Scientist: The target is a CHRD domain-containing protein from Gemmatimonas sp., possibly just one domain of it, and the starting design is a 64-residue minibinder.

Target sequence: MTHRILAVAALATAVGLAACSENYAVISASAPEKTNFTTTLSGANEVPAVTTSATGWANWVLEDPNTLQYEIYVAGIDSITMAHFHANVAGQNGPVMAWFVPTEASRAPGVGNISVGTSGGILRQNRVSRASLTMVAPFTWDSVITRMRAGSTYLNIHTRRNPGGELRGQVGPGRRE

Starting binder sequence: EYDTDDPEDRFEVNRLVQKRMRERGASEEEIKEAHKELIKLYKEKGIKFKDLEEIKEFIEKLLQ

Structure prediction before any mutation:
């Protein structure tokens, strides 16, 4: 009863056939994991759906295991209050996982928030690390990255008119390596 | 082949600009301002690059 059997048992058990247990783990370990991610934002992706003419997209790259660079671009949207990753699959609402745009509490009462005209613009671009990304417990850097790879996180843009969200997009693989 | 009218290609080109700026000692404020100007440039005209070498040449001219 050894730790090698537990690690090998995960390999051996995962394969289920004696012939493939170590190869199964080795193949998995040698494959490059996705580092580029993208989403297209729309009101139709909200739950329930939101009628809006606003549009947007976002891109992320994991430059190394501890550094994420990203850009969030929007067009035709008024009074943005927050932008977050939430933890769930498409079609289901989930808890806030990570922050890209500050909370409503950081804004003056009665003043409109960030607005971007129909020609579009960058809502936020940044380069964050394991230490600098604002995450909500119990989510960790590793769980954020795992969810981006698994398709179980979405970007949500909140506005004064739509405090539950106006634009939403499930994070998925980008086409670049 | 990269086309700045494509959001994913534009993101990669801009990321390479920012990486080069950091290598040359640019501050994060300078990088953010340059990024805004590049987005403005791409809105005015699309740019196509054949390969990474053309992007590198563009970046070096940009950062003179």
């Amino acid at each position: 009863m050894t730790h090698r059997i537990l690690a090998v048992a995960a390999l051996a058990t995962a394969v289920g056939l004696a012939a493939c247990s170590e190869n199964y783990a080795v193949i998995s370990a040698s494959a490059p994991e996705k580092t580029n991610f993208t989403t297209t934002l729309s009101g139709a992706n909200e739950v329930p759906a939101v009628t809006t003419s606003a549009t947007g997209w976002a891109n992320w790259v994991l430059e190394d295991p501890n550094t994420l660079q990203y850009e969030i671009y929007v067009a035709g949207i008024d009074s943005i209050t927050m932008a977050h990753f939430h933890a769930n699959v498409a079609g289901q609402n989930g808890p806030v996982m990570a922050w890209f745009v500050p909370t409503e509490a950081s804004r003056a009462p009665g003043v409109g928030n960030i607005s971007v005209g129909t020609s579009g613009g960058i809502l936020r671009q940044n380069r964050v690390s394991r230490a600098s990304l604002t995450m909500v417990a119990p989510f960790t850097w590793d769980s954020v990255i795992t969810r981006m790879r698994a398709g179980s996180t979405y970007l949500n843009i909140h506005t004064r008119r739509n405090p539950g969200g106006e634009l939403r997009g499930q994070v998925g693989p980008g086409r670049r390596e | 082949e990269y086309d700045t009218d494509d959001p994913e290609d534009r993101f990669e080109v801009n990321r390479l600009v920012q990486k080069r700026m950091r290598e040359r000692g640019a501050s994060e404020e300078e990088i953010k301002e340059a990024h805004k100007e590049l987005i403005k440039l791409y809105k005015e005209k699309g740019i196509k690059f054949k390969d990474l070498e053309e992007i590198k040449e563009f970046i070096e001219k940009l950062l003179q």

Where does the binder sit?

Colleague: Its two helices lie against target strands carrying W57, N59 to V61, Q69 to E71, I122 and Q125, while its acidic N-terminal stretch meets the target's loop residues R175 and R176. The structures and all effects on binding come from prediction, and none is measured. Each candidate is made from the best design so far, the incumbent, and compared with it.

Scientist: Would H35Y, in the binder's second helix, be considered an affinity-maturing mutation?

Colleague: No, predicted affinity stays about flat. Tyrosine does what histidine does, hydrogen bonding to the target's E71 and resting against its I122 and Q125. The pose shifts, but the larger ring finds no new partner. The starting design remains the incumbent.

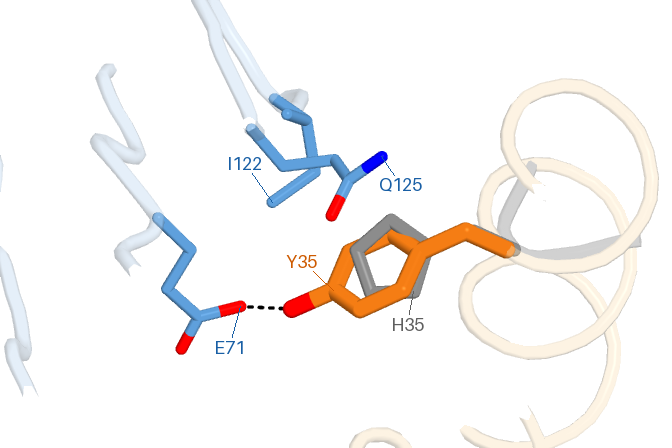
H35Y with the old binder laid onto the new pose, showing the old side chain in gray, the new in orange, and target residues E71, I122 and Q125 in blue. The close-ups each come from a single predicted structure, whose polar contacts are dashed; the text counts only contacts that most of the models share.

Scientist: Does D6E+P7M+N14Y represent an improvement in binding?

Colleague: No, a large predicted regression, with no reliable placement on the target. In the incumbent, D6 in the opening loop forms a salt bridge with the target's R175. In the first helix, P7 leans on the target's W57 and N14 only grazes its E71. Proline suits the start of a helix, so replacing it might loosen that end, but the three effects can't be separated.

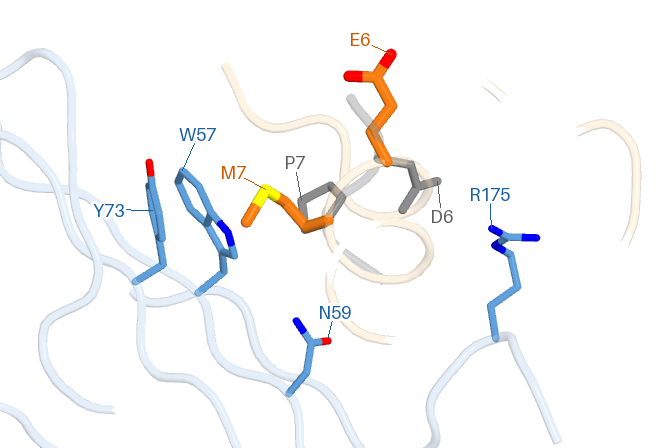
P7M and D6E, with target residues W57, N59, Y73 and R175.

Scientist: What's the binding outcome of R15Y, in the first helix?

Colleague: A predicted improvement. Arginine lies against the target's V61 and Q69, and tyrosine keeps both while also reaching E63. The binder's R22 gains a hydrogen bond to the target's Q69 too. A flat ring probably covers this patch of strand better than a flexible charged chain. This candidate becomes the incumbent.

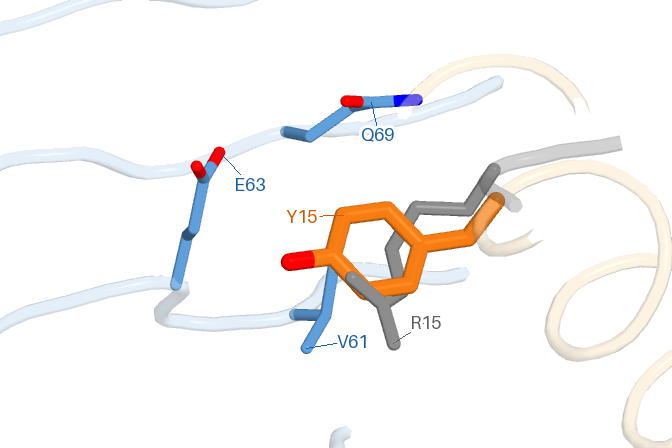
R15Y, with target residues V61, E63 and Q69.

Scientist: Would Y2H+F11V+Q18F count as maturing affinity?

Colleague: No, it erodes predicted affinity severely, and the complex has no dependable arrangement. Y2, in the opening loop, normally rests on the target's R176. In the first helix, F11 spreads across the target's N59, W60, V61, Y70 and E71, and Q18 hydrogen bonds to its Q69 and Q125. Valine covers much less surface and phenylalanine can't make those bonds, so several explanations are plausible.

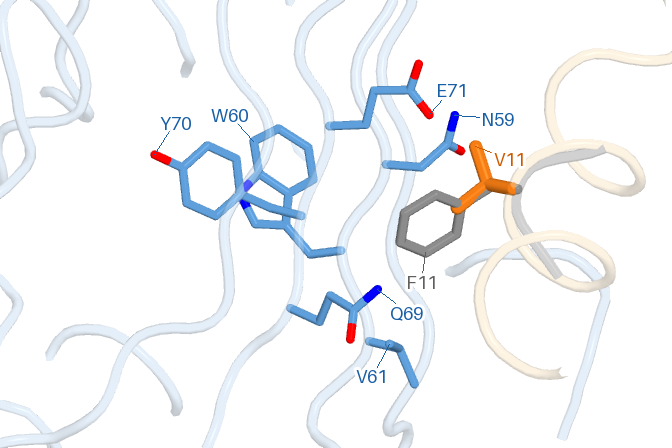
F11V laid onto the earlier design's pose, with target residues N59, W60, V61, Q69, Y70 and E71.

Scientist: Does the Q18D variant improve binding?

Colleague: No, a predicted regression. Aspartate keeps the hydrogen bond to the target's Q69 but loses the one to Q125, and the binder's H35 comes away from the target's I122. Glutamine is longer and can both donate and accept hydrogen bonds, which probably lets it span the two partners. Q18 stays.

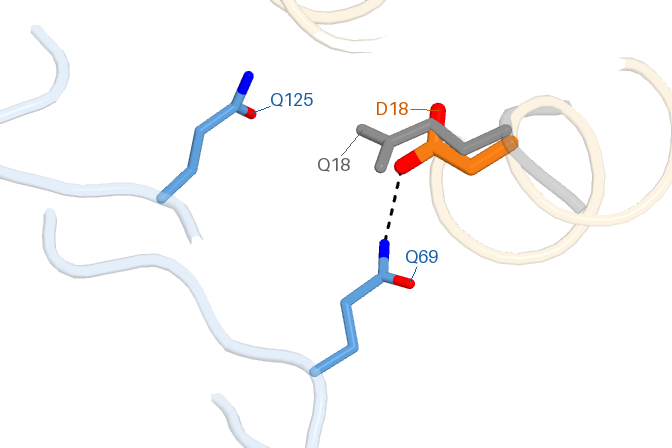
Q18D, with target residues Q69 and Q125.

Scientist: What's the outcome of D6W+E8R+Q18L?

Colleague: A large reduction in predicted binding, leaving the binder's position uncertain. The incumbent's D6 and E8 both form salt bridges with the target's R175. E8, early in the first helix, also bonds to that arginine's backbone and packs against it and the target's T38. The candidate removes both acids, puts a positive charge near R175 and takes away Q18's polar tip. Any of these could contribute.

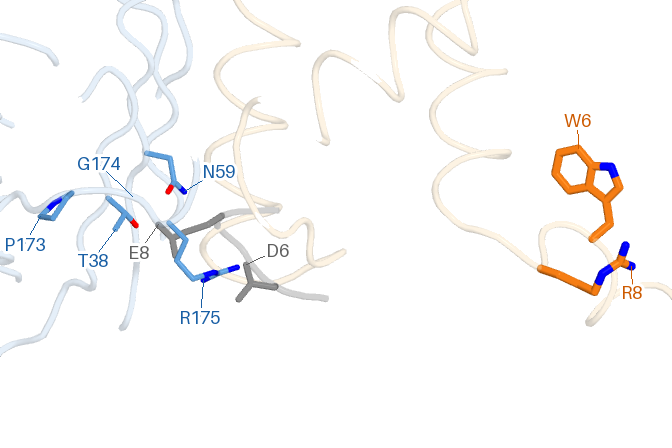
E8R and D6W laid onto the earlier design's pose, with target residues including T38, N59 and R175.

Scientist: Would H35Y mature affinity now that the binder carries Y15?

Colleague: No, computed affinity is essentially unchanged. Either ring bonds to the target's E71 and sits against its I122 and Q125, while the binder's K43 loses its hydrogen bond to the backbone of the target's G120. The two rings look interchangeable here, and the incumbent keeps histidine.

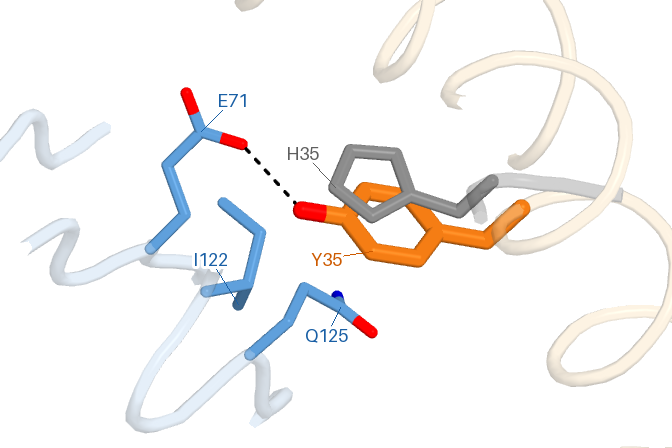
H35Y, with target residues E71, I122 and Q125.

Scientist: Does E8D represent an improvement?

Colleague: No, a large predicted regression. Aspartate keeps the salt bridge to the target's R175 and makes hydrogen bonds to its T38 and N59. But the packing against T38 and R175 goes, as does the bond to R175's backbone, and the pose shifts. The charge is the same, so glutamate's extra carbon of reach seems to matter. E8 stays.

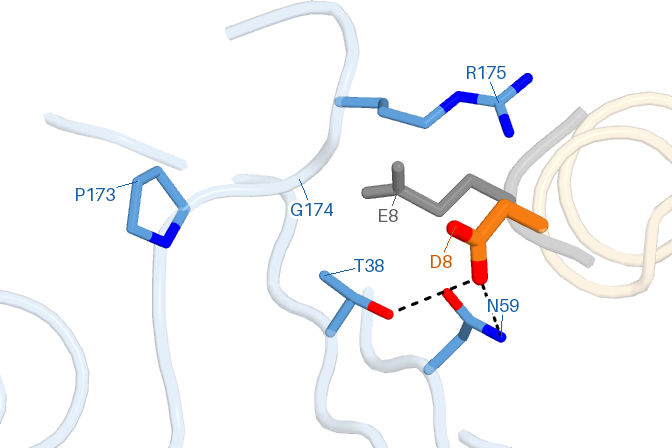
E8D, with target residues including T38, N59 and R175.

Scientist: What's the binding outcome of R10Q, in the first helix?

Colleague: An improvement, by prediction. The residue's own contacts don't explain it, since arginine only brushes the target's W57 and glutamine only brushes its E71. The gains are nearby: the backbone of the binder's P7 hydrogen bonds to the target's N59, and the binder's N14 now bonds to and lies against E71. Perhaps a smaller, neutral side chain lets the helix settle. The incumbent now carries R15Y+R10Q.

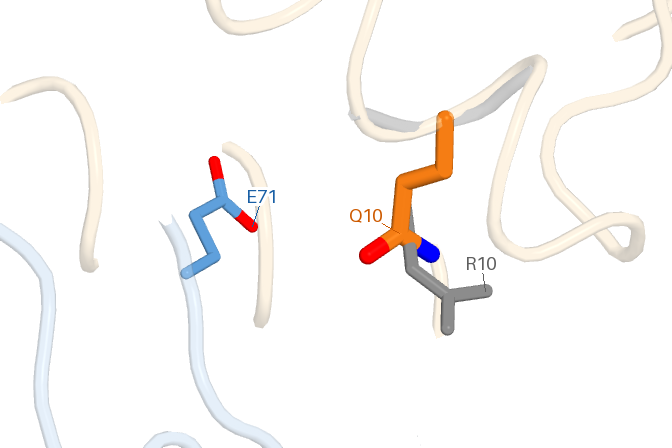
R10Q with the old binder laid onto the new pose, beside target residue E71.

Scientist: Would D9W+N14K+R22N be an affinity-maturing change?

Colleague: No, predicted affinity falls sharply, and no trustworthy pose emerges. All three lie in the first helix. D9 normally pairs with the target's R175 and R176, which tryptophan can't do by charge, and N14 bonds to its E71. R22 bonds to the target's Q69 and lies against its R127 despite their like charges. Any relief of that repulsion evidently fails to offset the rest, though no single mutation can be blamed.

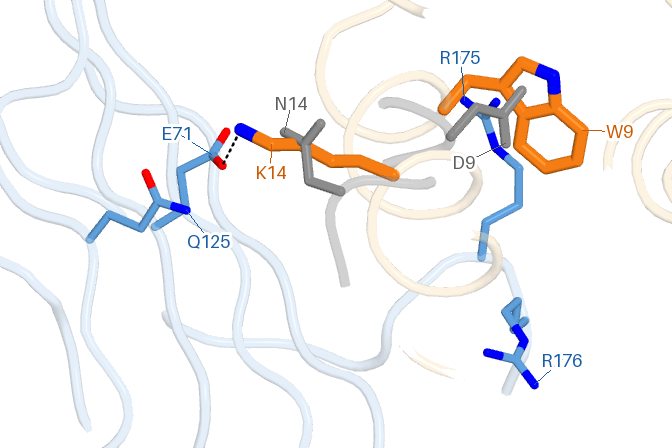
N14K and D9W, with target residues E71, Q125, R175 and R176.

Scientist: Does D6W+Q10D+F11L improve binding to the target?

Colleague: No, a large regression is predicted, again without a convincing pose. It removes D6's salt bridge to the target's R175, puts an acid where Q10 skims the target's E71, and replaces the F11 ring that lies across the strands. Lost pairing, repulsion and poorer packing are all possible causes.

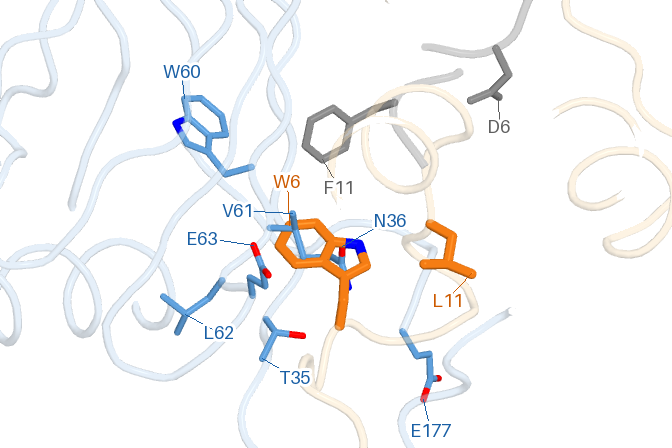
F11L and D6W laid onto the earlier design's pose, with target residues including W60, V61, L62 and E63.

Scientist: What's the outcome of E12L+K32E+H35Y?

Colleague: Predicted binding improves. In the second helix, K32 has no lasting contact, whereas glutamate there hydrogen bonds to the target's Q125. Y35 keeps histidine's bond to the target's E71 and its packing on I122 and Q125, though neither it nor the binder's N14 now packs against E71. In the first helix, E12 hardly meets the target's R176, and leucine has no steady partner.

H35Y alone is neutral in earlier backgrounds, so the new bond from E32 is a tempting explanation, but nothing isolates it. All three mutations join the incumbent.

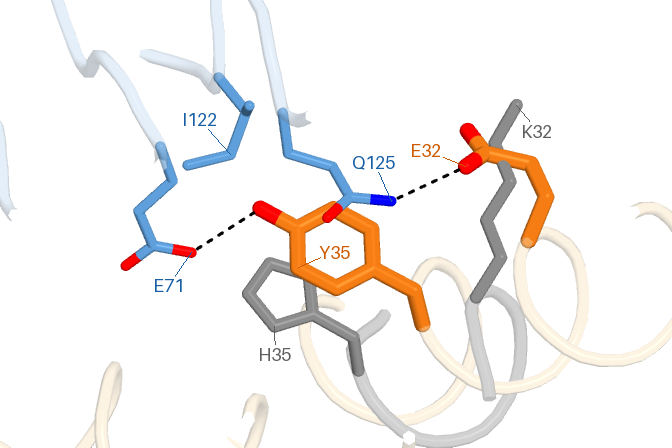
H35Y and K32E, with target residues E71, I122 and Q125.

Scientist: Would F11L by itself mature affinity?

Colleague: No, it erodes predicted affinity drastically, and the binder has no well-defined seat. Phenylalanine lies over the target's N59 to V61 and Q69 to E71. Leucine is hydrophobic too, so the broad, flat ring is probably what this surface needs. That loss could be enough to explain the earlier candidates carrying V11 or L11, though it doesn't clear their other mutations. F11 stays.

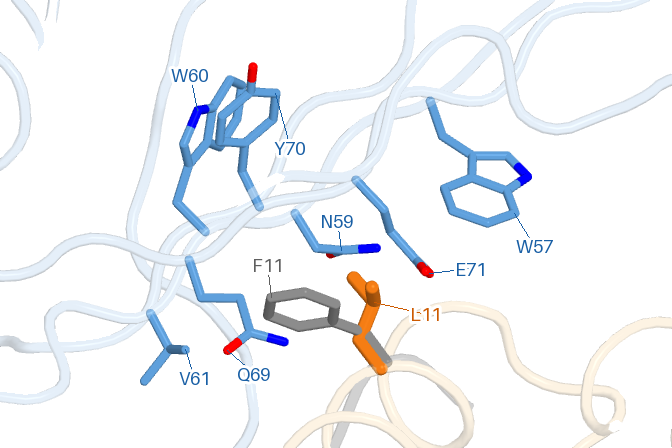
F11L laid onto the earlier design's pose, with target residues including N59, W60, V61, Q69, Y70 and E71.

Scientist: Does L12R+L16I+Q18V represent an improvement?

Colleague: No, a large predicted regression, with the binding mode unresolved. Neither L12 nor L16 touches the target consistently, whereas Q18 bonds to its Q69 and Q125, which valine can't do. That fits the setback with Q18D. But valine and isoleucine also suit the first helix less well, and arginine could be repelled by the target's R176, so the cause remains open.

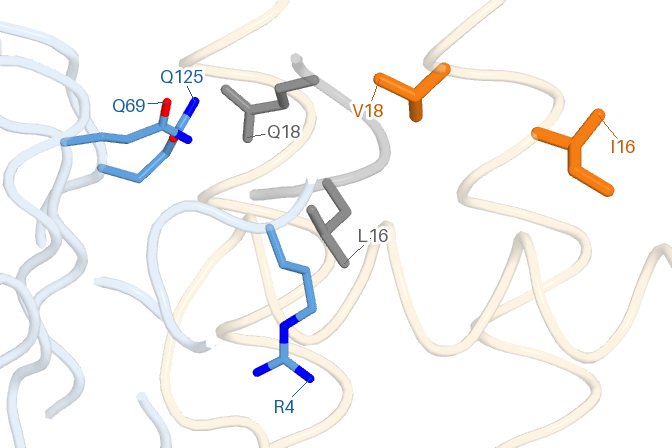
Q18V and L16I laid onto the earlier design's pose, with target residues R4, Q69 and Q125.

Scientist: What's the binding outcome of Y15R?

Colleague: A large predicted reduction. Arginine still meets the target's V61 and Q69 but loses E63, despite their opposite charges. Elsewhere, the binder's R22 stops packing on the target's R127, and the binder's E8 picks up the target's G174. These modest changes don't fully explain the size of the drop, but swaps in both directions favor tyrosine, which stays.

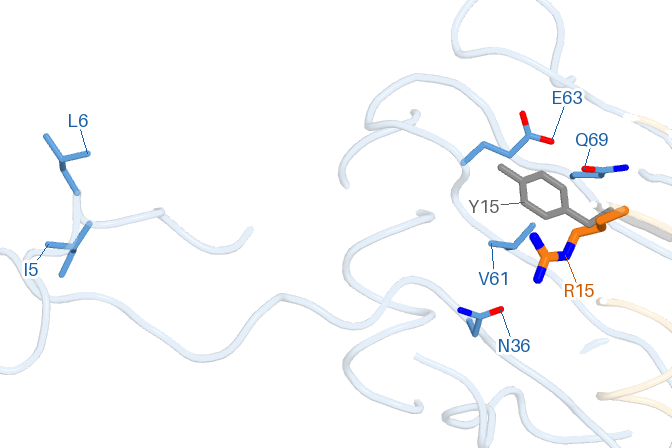
Y15R, with target residues including V61, E63 and Q69.

Scientist: Which design is best overall?

Colleague: The one carrying R10Q+E12L+R15Y+K32E+H35Y. Its predicted binding is far better than the starting design's, and its interface is modelled with confidence.

Final binder sequence: EYDTDDPEDQFLVNYLVQKRMRERGASEEEIEEAYKELIKLYKEKGIKFKDLEEIKEFIEKLLQ

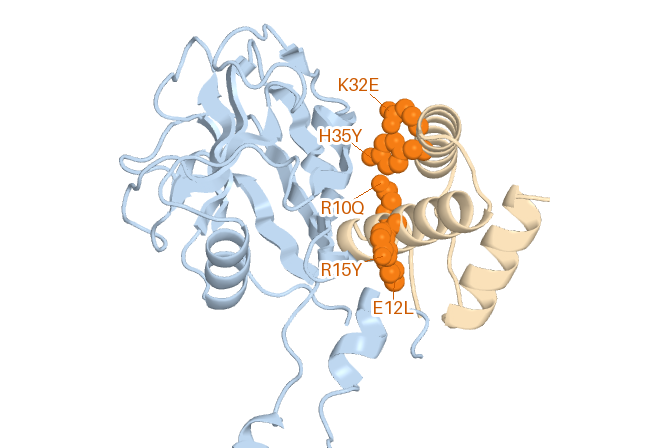
The whole final complex, with the target in pale blue, the binder in pale orange, and side chains that differ from the start as orange spheres.

Scientist: So what does this target want from a binder?

Colleague: The predictions favor two aromatic rings on the first helix, F11 across the target's strands and Y15 over its V61, E63 and Q69. They favor glutamate at binder position 8 to reach the target's R175, and glutamine at 18 to link its Q69 and Q125. The binder's D6 and D9 pair with the target's arginine loop and look worth keeping, though neither is changed alone.

Binder position 10 does better with glutamine than arginine, and 35 takes histidine or tyrosine against the target's E71, I122 and Q125. E32 adds a bond to the target's Q125, but its benefit is seen only in combination. What the predictions disfavor most clearly is shortening the binder's side chains at 8 or 18, or giving up the rings at 11 or 15, even for a residue of similar character.